Interviewer: The target is a DUF6398 domain-containing protein from Phycisphaerae bacterium: MAAQPQIDERSCRESLERFFGDHPDTATQRRALKALRLLAACETPLRGKPEGWAAGIIYSLANQDRRACGVPGLLNSEVEALFGVSIGTIRKRAAQIERLLAV

The starting nanobody, numbered sequentially along the chain, is: QVQLQESGGGSVQAGGSLTLSCAASGYDSNIRLYGWFRQAPGKENEGVAAIDIIFLRTTYADSVKGRFTISRDNAKDTVYLRMNSLKPEDTAIYYCASAKGGLLNPEKYKYWGQGTQVTVSS

A model of the two together, with the target as the first chain:
């Protein structure tokens, strides 16, 4: 049996690119795309909607050093609407991303 | 493959400052961490500072906390070590290195630069 894909990288990348098209931040976009490539290389299957993983990446990058709740400049409901997933899922994905990419 | 090139080393009086730079080129999808290490004559290689390339979280050896700052330019593949309040004990060859992880453990680092000399005179 072929192994299930680790993450739907193309769909996740498209979600990230759409977000950064509306919220330009070249330096953060580079970090987000690098995080995605690292997640795609993980041995652990990363199941679930690719939009949830994209939102999780953005959430984890936005909150690392200052630990504000949410994505700066957006309400949680706006983030949910943008990615089509609940804030609970987004937080769970962000926590998973931090563990998987821990150094 | 990743290539690392350090610059910014030199001689300075105690109490002075230097900033080291590490330019990274090439590609390895597993690299998540950059670190600065140093080796003084007759001593083992020791971790100085490390930075996570995704989250920009930093780790420092106790001997340099409050004096040294590691940072990364998000627009460039360049890592810096700003060294303030330098002491003669900081005299060493400083190496930039990169890894999947391992914080300040040099045995975990995969790619290494050639090193740059820092000399601090009393």
């Amino acid at each position: 049996m072929a192994a299930q894909p680790q993450i739907d990288e193309r769909s996740c990348r498209e979600s990230l690119e759409r977000f950064f098209g509306d919220h330009p931040d070249t330096a953060t976009q580079r970090r987000a795309l690098k995080a995605l490539r690292l997640l795609a290389a993980c041995e652990t299957p990363l199941r679930g909607k690719p939009e949830g993983w994209a939102a999780g990446i953005i959430y984890s990058l936005a909150n690392q050093d200052r630990r504000a709740c949410g994505v700066p400049g957006l309400l949680n409901s706006e983030v949910e609407a943008l990615f089509g997933v609940s804030i609970g899922t987004i937080r769970k994905r962000a926590a998973q991303i931090e563990r998987l990419l821990a150094v | 493959q990743v290539q690392l090139q350090e610059s910014g080393g030199g001689s300075v009086q105690a109490g002075g400052s230097l900033t080291l730079s590490c330019a990274a080129s090439g590609y390895d999808s597993n690299i998540r961490l950059y670190g600065w290490f140093r080796q003084a004559p007759g001593k083992e290689n020791e971790g100085v500072a490390a930075i996570d390339i995704i989250f920009l979280r930093t780790t420092y050896a106790d001997s340099v906390k409050g004096r040294f700052t590691i940072s990364r330019d998000n627009a460039k593949d360049t890592v810096y070590l700003r060294m303030n309040s330098l002491k003669p004990e900081d005299t060493a060859i400083y190496y930039c290195a990169s890894a999947k992880g391992g914080l300040l453990n040099p045995e975990k680092y995969k790619y290494w630069g050639q090193g740059t000399q820092v000399t601090v005179s009393s």

Designer: All the structures and binding effects here are predicted by computation, not measured.

Interviewer: Does R32Y/I54V/L103V improve binding, or is it a liability?

Designer: It's a large predicted liability. In the starting design, binder Arg32 lies against target Leu38, Leu101 and Val103, Ile54 against target Lys34, Ala35 and Leu38, and binder Leu103 against target Val103. The candidate has no reliable placement, and the three substitutions can't be judged separately.

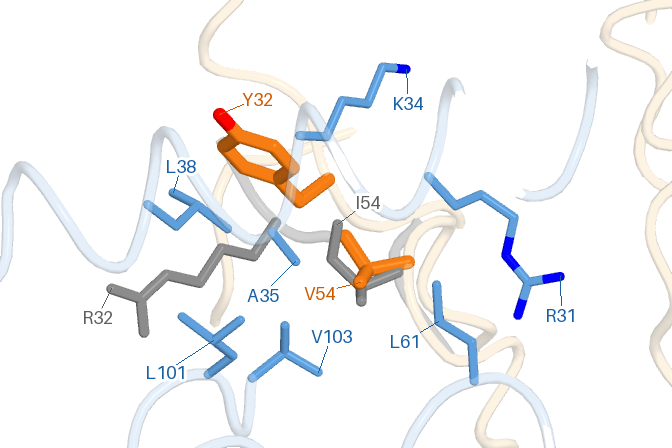
I54V and R32Y near target Lys34, Leu38 and Leu101, with old side chains gray, new ones orange and target residues blue. These views use one predicted model apiece and draw its polar contacts as dashes; some don't hold up in repeat predictions, and the text doesn't count them.

Interviewer: If the current lead acquires R32Y/L33F/L103V, which direction would binding move?

Designer: Sharply downward, most likely. All three original residues touch Val103, the target's C-terminal residue. Reshaping them together may disturb that fit, but the model finds no convincing complex to inspect.

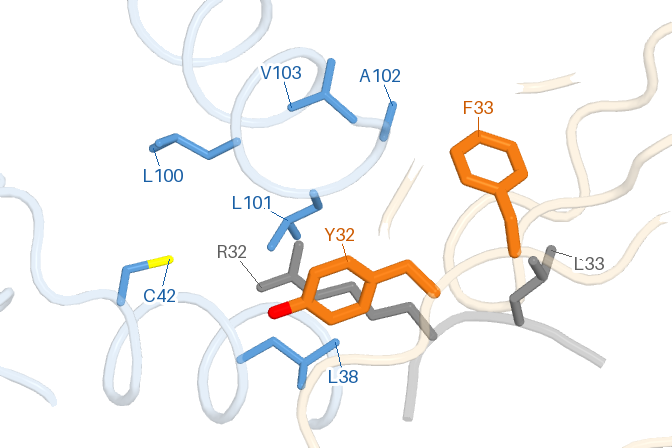
R32Y and L33F near target Leu38, Leu101 and Val103.

Interviewer: Briefly: G102L and binding?

Designer: It's predicted to impair it severely. Binder Gly102, in CDR3, makes a backbone-to-backbone hydrogen bond with target Val103, and with leucine the docking becomes uncertain. Glycine's small size and flexibility may be what lets the two backbones meet.

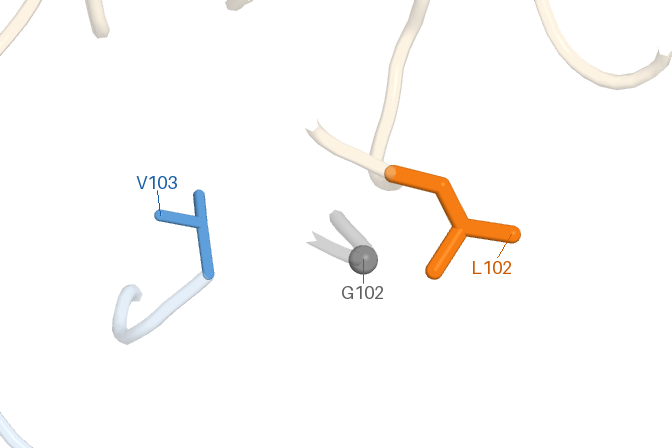
G102L beside target Val103.

Interviewer: Does R32E/L56Y/R57Q hurt binding?

Designer: Yes, badly, in the prediction, and no dependable pose remains. Binder Arg32 hydrogen-bonds to the backbone of target Leu100, and Leu56 rests on target Arg31. Binder Arg57 hydrogen-bonds to target Gln64 and forms a salt bridge with Glu98. Glutamine can't supply that charge, though any of these substitutions could contribute.

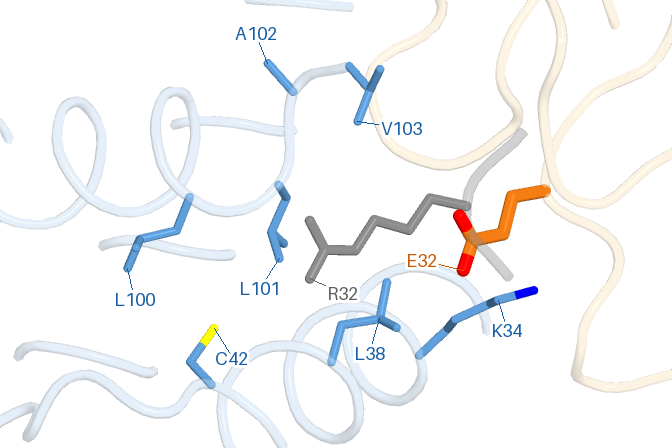
R32E near target Leu38, Leu100 and Leu101.

Interviewer: Is R32F likely to strengthen binding?

Designer: No, it probably weakens it greatly. A phenylalanine ring could suit the target's leucines, but it can't donate a hydrogen bond to their backbone. In the starting design's surroundings, this substitution alone leaves the binding mode unresolved.

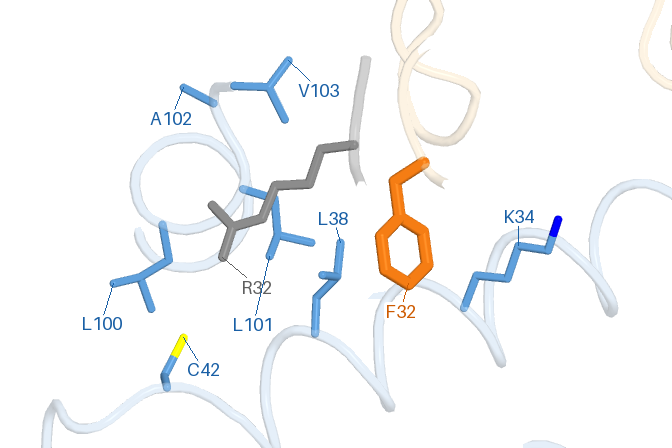
R32F near target Leu38, Leu100 and Val103.

Interviewer: Verdict on F55L/G102Y/L103F?

Designer: Predicted to be very detrimental, with no trustworthy pose. Binder Phe55, in CDR2, spans target Ser60, Leu61, Gln64 and Glu98, and leucine offers less surface. The candidate also crowds CDR3 with two rings, one replacing the glycine that already proves sensitive.

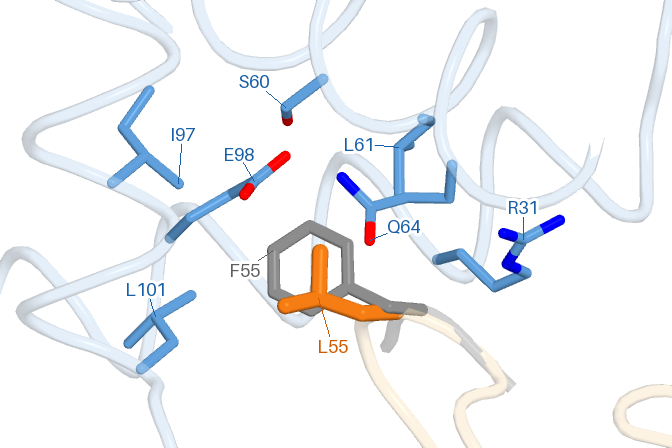
F55L, overlaid on the earlier pose, near target Ser60, Leu61, Gln64 and Glu98.

Interviewer: Does Y27P/R57L/L103G improve binding, or is it a liability?

Designer: It's computed to be a serious liability. Binder Tyr27 only grazes target Arg37, but leucine at 57 can't pair with target Glu98, and glycine at 103 has no side chain to offer target Val103. Without a credible complex, I can't rank those losses.

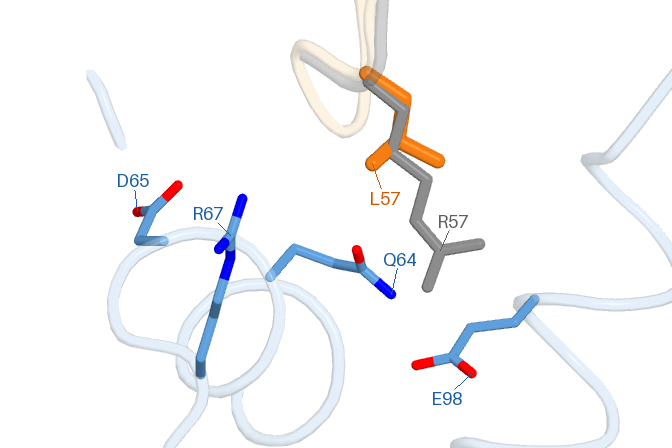
R57L near target Gln64 and Glu98.

Interviewer: Suppose the current lead acquires I53T. Where would binding go?

Designer: Probably nowhere; it stays about flat. Binder Ile53 leans on target Lys34, whereas threonine only brushes Lys34 and Arg31. Binder Leu103 also loses its packing against target Val103. Neither contact seems essential, and the substitution isn't kept.

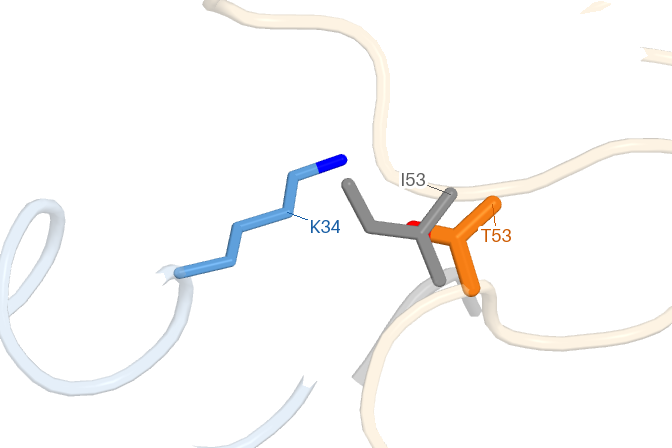
I53T beside target Lys34.

Interviewer: Briefly: S29F/I31L/I53G and binding?

Designer: No real predicted effect. In CDR1, Ser29 and Ile31 barely reach target Leu38. The new Phe29 covers target Arg37 and Leu38, Leu31 makes a backbone hydrogen bond with target Lys34, and binder Phe55 gains target Leu101. Gly53 gives up the packing against Lys34, so gains and losses may cancel. The starting design remains the current lead.

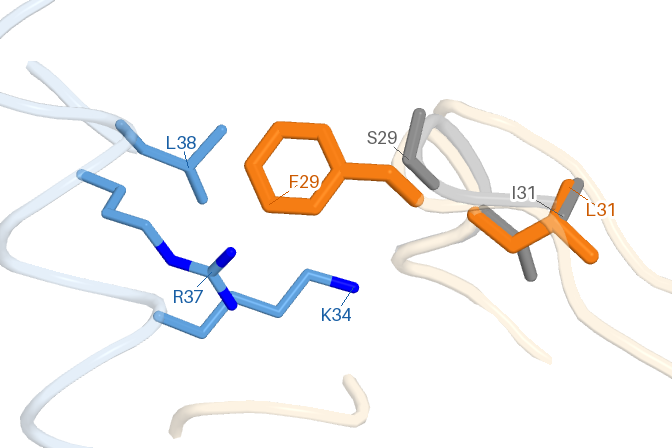
S29F and I31L near target Lys34, Arg37 and Leu38, with the old binder overlaid on the new pose.

Interviewer: Does I54V/F55L/K100S hurt binding?

Designer: Yes, it's expected to hurt a lot, and the nanobody finds no clear placement. Binder Lys100 hardly contacts target Val103, so I suspect the trimming of two neighbouring hydrophobic residues in CDR2, though nothing isolates either.

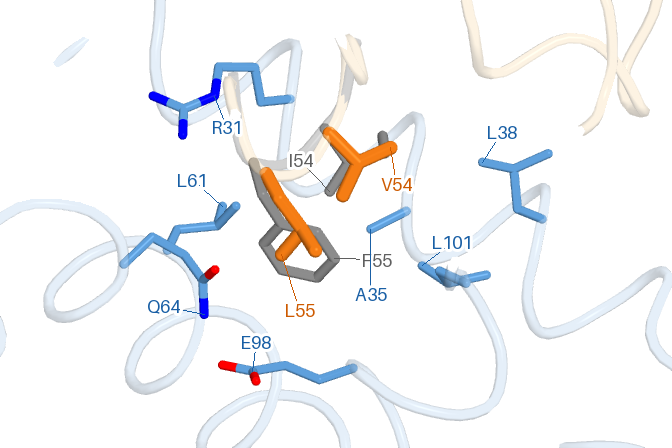
F55L and I54V, overlaid on the earlier pose, near target Ala35, Leu38 and Leu61.

Interviewer: Is I54Y/F55W/L56Y likely to strengthen binding?

Designer: No, it probably weakens it drastically. The original three residues fit against target helices, around Arg31, Ala35, Leu38 and Leu61. Three larger aromatics may not fit there, although the pose is too uncertain to show a clash.

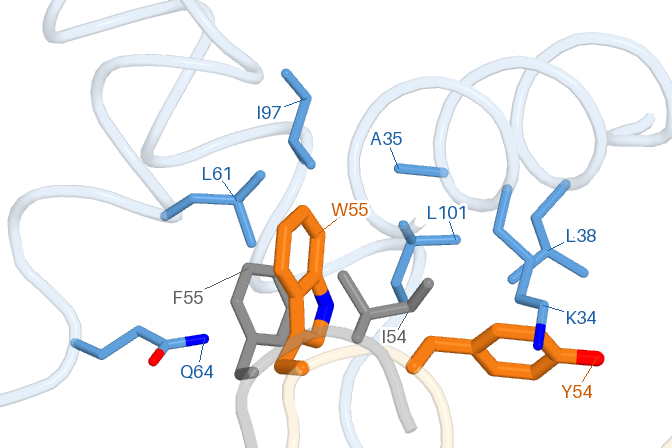
F55W and I54Y near target Ala35, Leu38 and Leu61.

Interviewer: Verdict on R57T?

Designer: Strongly detrimental in the prediction, leaving no well-defined complex. Threonine is short and uncharged, so it can't reproduce the binder arginine's salt bridge to target Glu98 and is unlikely to reach Gln64. As a lone substitution, it suggests that Arg57 is an anchor.

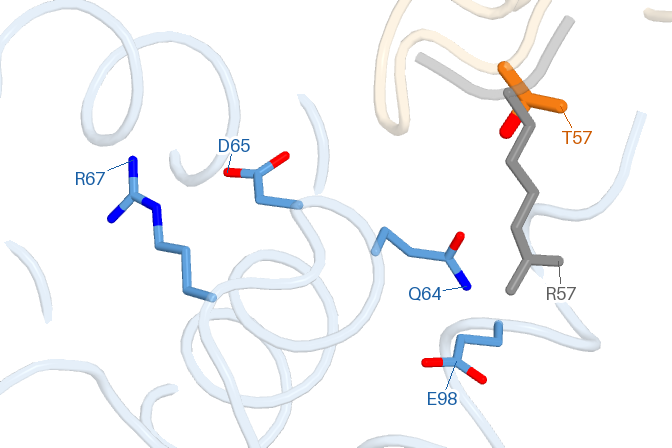
R57T near target Gln64 and Glu98.

Interviewer: Does S29E/N30L/D52N improve binding, or is it a liability?

Designer: It improves predicted binding and becomes the current lead. Binder Glu29 forms a salt bridge with target Arg37 and a backbone hydrogen bond with Lys34. Leu30 lightly touches target Leu38 and Ala41, where asparagine has no steady contact. Asn52 trades packing against target Val103 for a hydrogen bond to the Leu101 backbone, plausibly because its amide can donate one and aspartate can't.

Elsewhere, binder Ile31 gains a backbone hydrogen bond with target Lys34 and Phe55 extends to target Leu101 and Ala102, while binder Leu33 loosens from Val103. The credit belongs to the set.

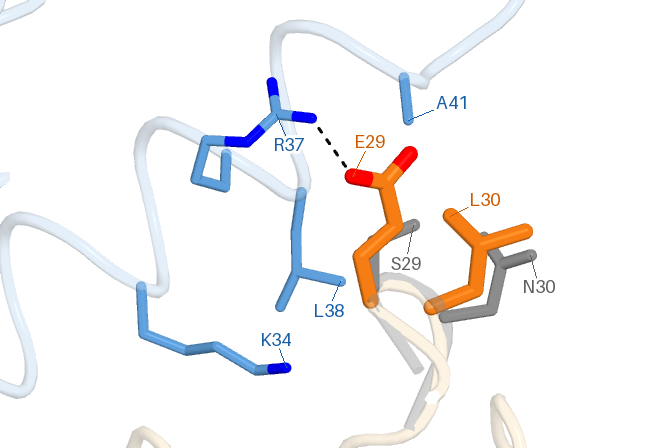
S29E and N30L near target Lys34, Arg37, Leu38 and Ala41.

Interviewer: If the current lead acquires R32F/R57E/L103F, which direction would binding move?

Designer: Downward, most likely. Binder Phe32 and Phe103 both settle against target Val103, but position 32 loses its hydrogen bonds to the target backbone. Glu57 touches target Gln64 and replaces the salt bridge to Glu98 with a like charge. Binder Gly102 also loses its hydrogen bond, and Phe55 its contact with target Ala102. The added packing apparently doesn't compensate.

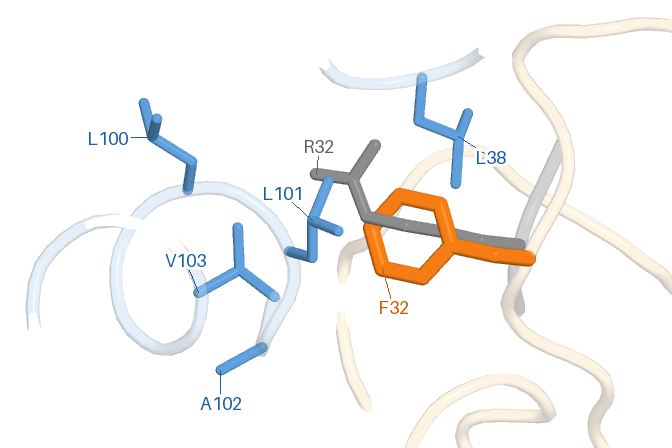
R32F near target Leu38, Leu101 and Val103.

Interviewer: Briefly: R32Y and binding?

Designer: It improves it in the model, so it's carried forward. Binder Tyr32 keeps the packing against target Leu38 and Leu101 without arginine's hydrogen bonds to the Leu100 and Leu101 backbone, and binder Glu29 nestles against target Arg37. A ring may suit those leucines in this setting. The earlier candidates containing R32Y have other substitutions and lack S29E/N30L/D52N, so context seems to matter.

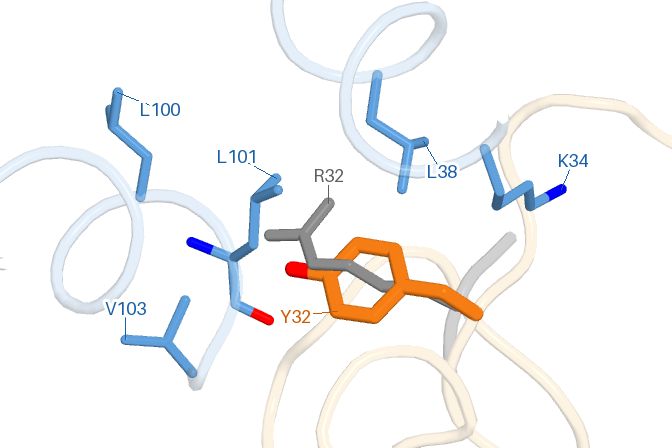
R32Y near target Leu38, Leu100 and Leu101.

Interviewer: Does L33F/I54V/K100S hurt binding?

Designer: No, it's predicted to help, and this is now the current lead. Binder Leu33 only skims target Val103, whereas the larger Phe33 presses against both Ala102 and Val103. Val54 keeps the backbone hydrogen bond with target Arg31 and the contact with Lys34, but lets go of Ala35 and Leu38. Binder position 100 has no steady contact either way. Phe33 is a plausible source of the gain, but it isn't tested alone.

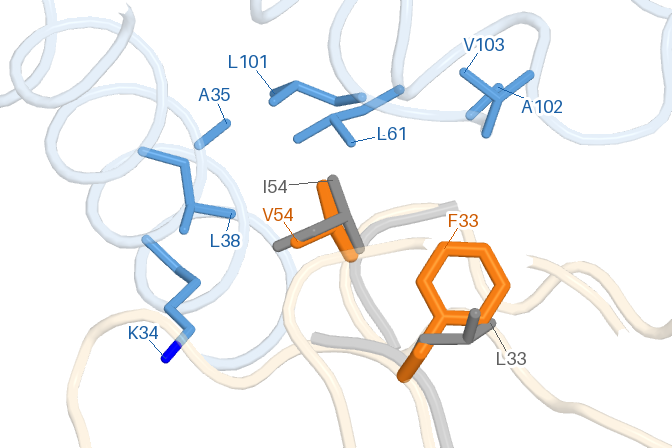
I54V and L33F near target Lys34, Leu38, Ala102 and Val103.

Interviewer: Is L30V/F33Y/V54W likely to strengthen binding?

Designer: No, it probably weakens it severely, and the docking turns unreliable. Valine shortens binder Leu30, which now rests on target Leu38. Tyr33 brings a hydroxyl toward the target's nonpolar Ala102 and Val103, and Trp54 adds bulk beside target Arg31 and Lys34. Any of these could be responsible.

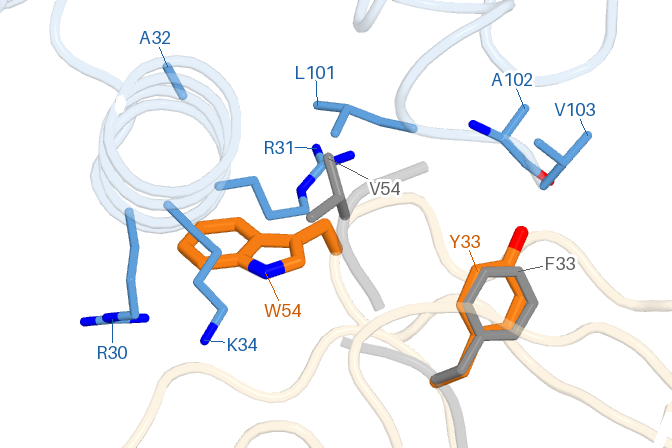
V54W and F33Y, overlaid on the earlier pose, near target Arg31, Lys34, Ala102 and Val103.

Interviewer: Verdict on E29S?

Designer: About neutral in the prediction, so Glu29 stays. Binder Ser29 loses the salt bridge and packing with target Arg37 but retains the backbone hydrogen bond with Lys34. The charge pair therefore seems to add little, perhaps because water competes for it.

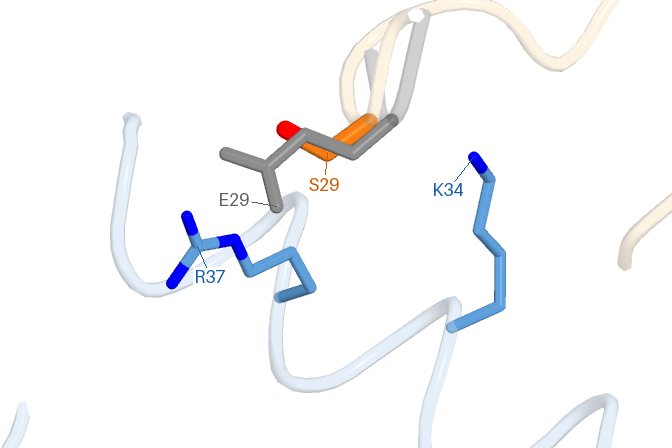
E29S near target Lys34 and Arg37.

Interviewer: Does V54I/F55N/R57Y improve binding, or is it a liability?

Designer: It's a major predicted liability, with no convincing pose. Isoleucine at 54 works in earlier leads, so suspicion falls on the other two. Asn55 puts a small polar group where the binder's ring meets target Leu61, Leu101 and Ala102, and Tyr57 has no charge for target Glu98.

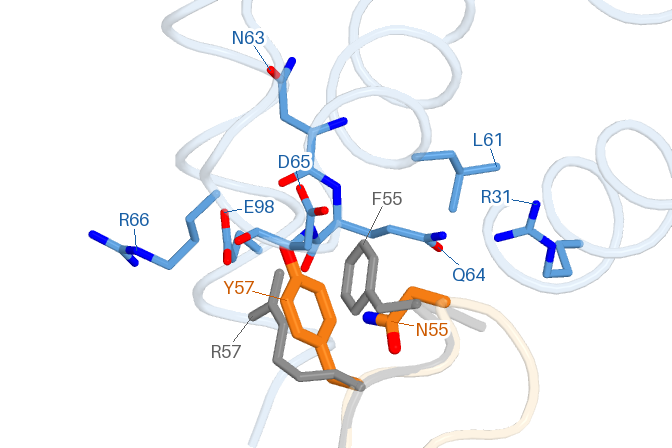
F55N and R57Y, overlaid on the earlier pose, near target Leu61, Gln64 and Glu98.

Interviewer: Which design comes out best overall?

Designer: The one carrying S29E/N30L/R32Y/L33F/D52N/I54V/K100S. It has a confidently modelled interface and is predicted to bind far better than the start: QVQLQESGGGSVQAGGSLTLSCAASGYDELIYFYGWFRQAPGKENEGVAAINIVFLRTTYADSVKGRFTISRDNAKDTVYLRMNSLKPEDTAIYYCASASGGLLNPEKYKYWGQGTQVTVSS

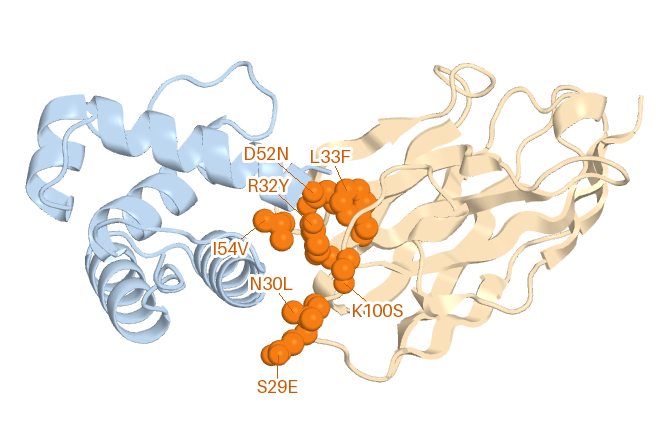
The whole final complex, with the target pale blue, the binder pale orange and side chains that differ from the start as orange spheres.

Interviewer: What does this target want from a binder?

Designer: The predictions favor hydrophobic coverage of target Leu38, Leu61 and the C-terminal residues 101 to 103, supplied by binder Leu30, Tyr32, Phe33 and Phe55. They favor a long, positive side chain at binder 57 for target Glu98, and glycine at binder 102 to meet the Val103 backbone. In the final design, binder Asn52 and Tyr32 also hydrogen-bond to the backbone of target Leu101, while binder 29, 31 and 54 make backbone hydrogen bonds with target Lys34 or Arg31.

Binder positions 29 and 53 look tolerant, and 54 accommodates valine or isoleucine. The predictions argue against replacing Arg57 or Gly102 and, on evidence from combined substitutions only, against changing Phe55 or putting large rings at 54. An aromatic at 32 is favored only as tyrosine, and only with S29E/N30L/D52N already in place.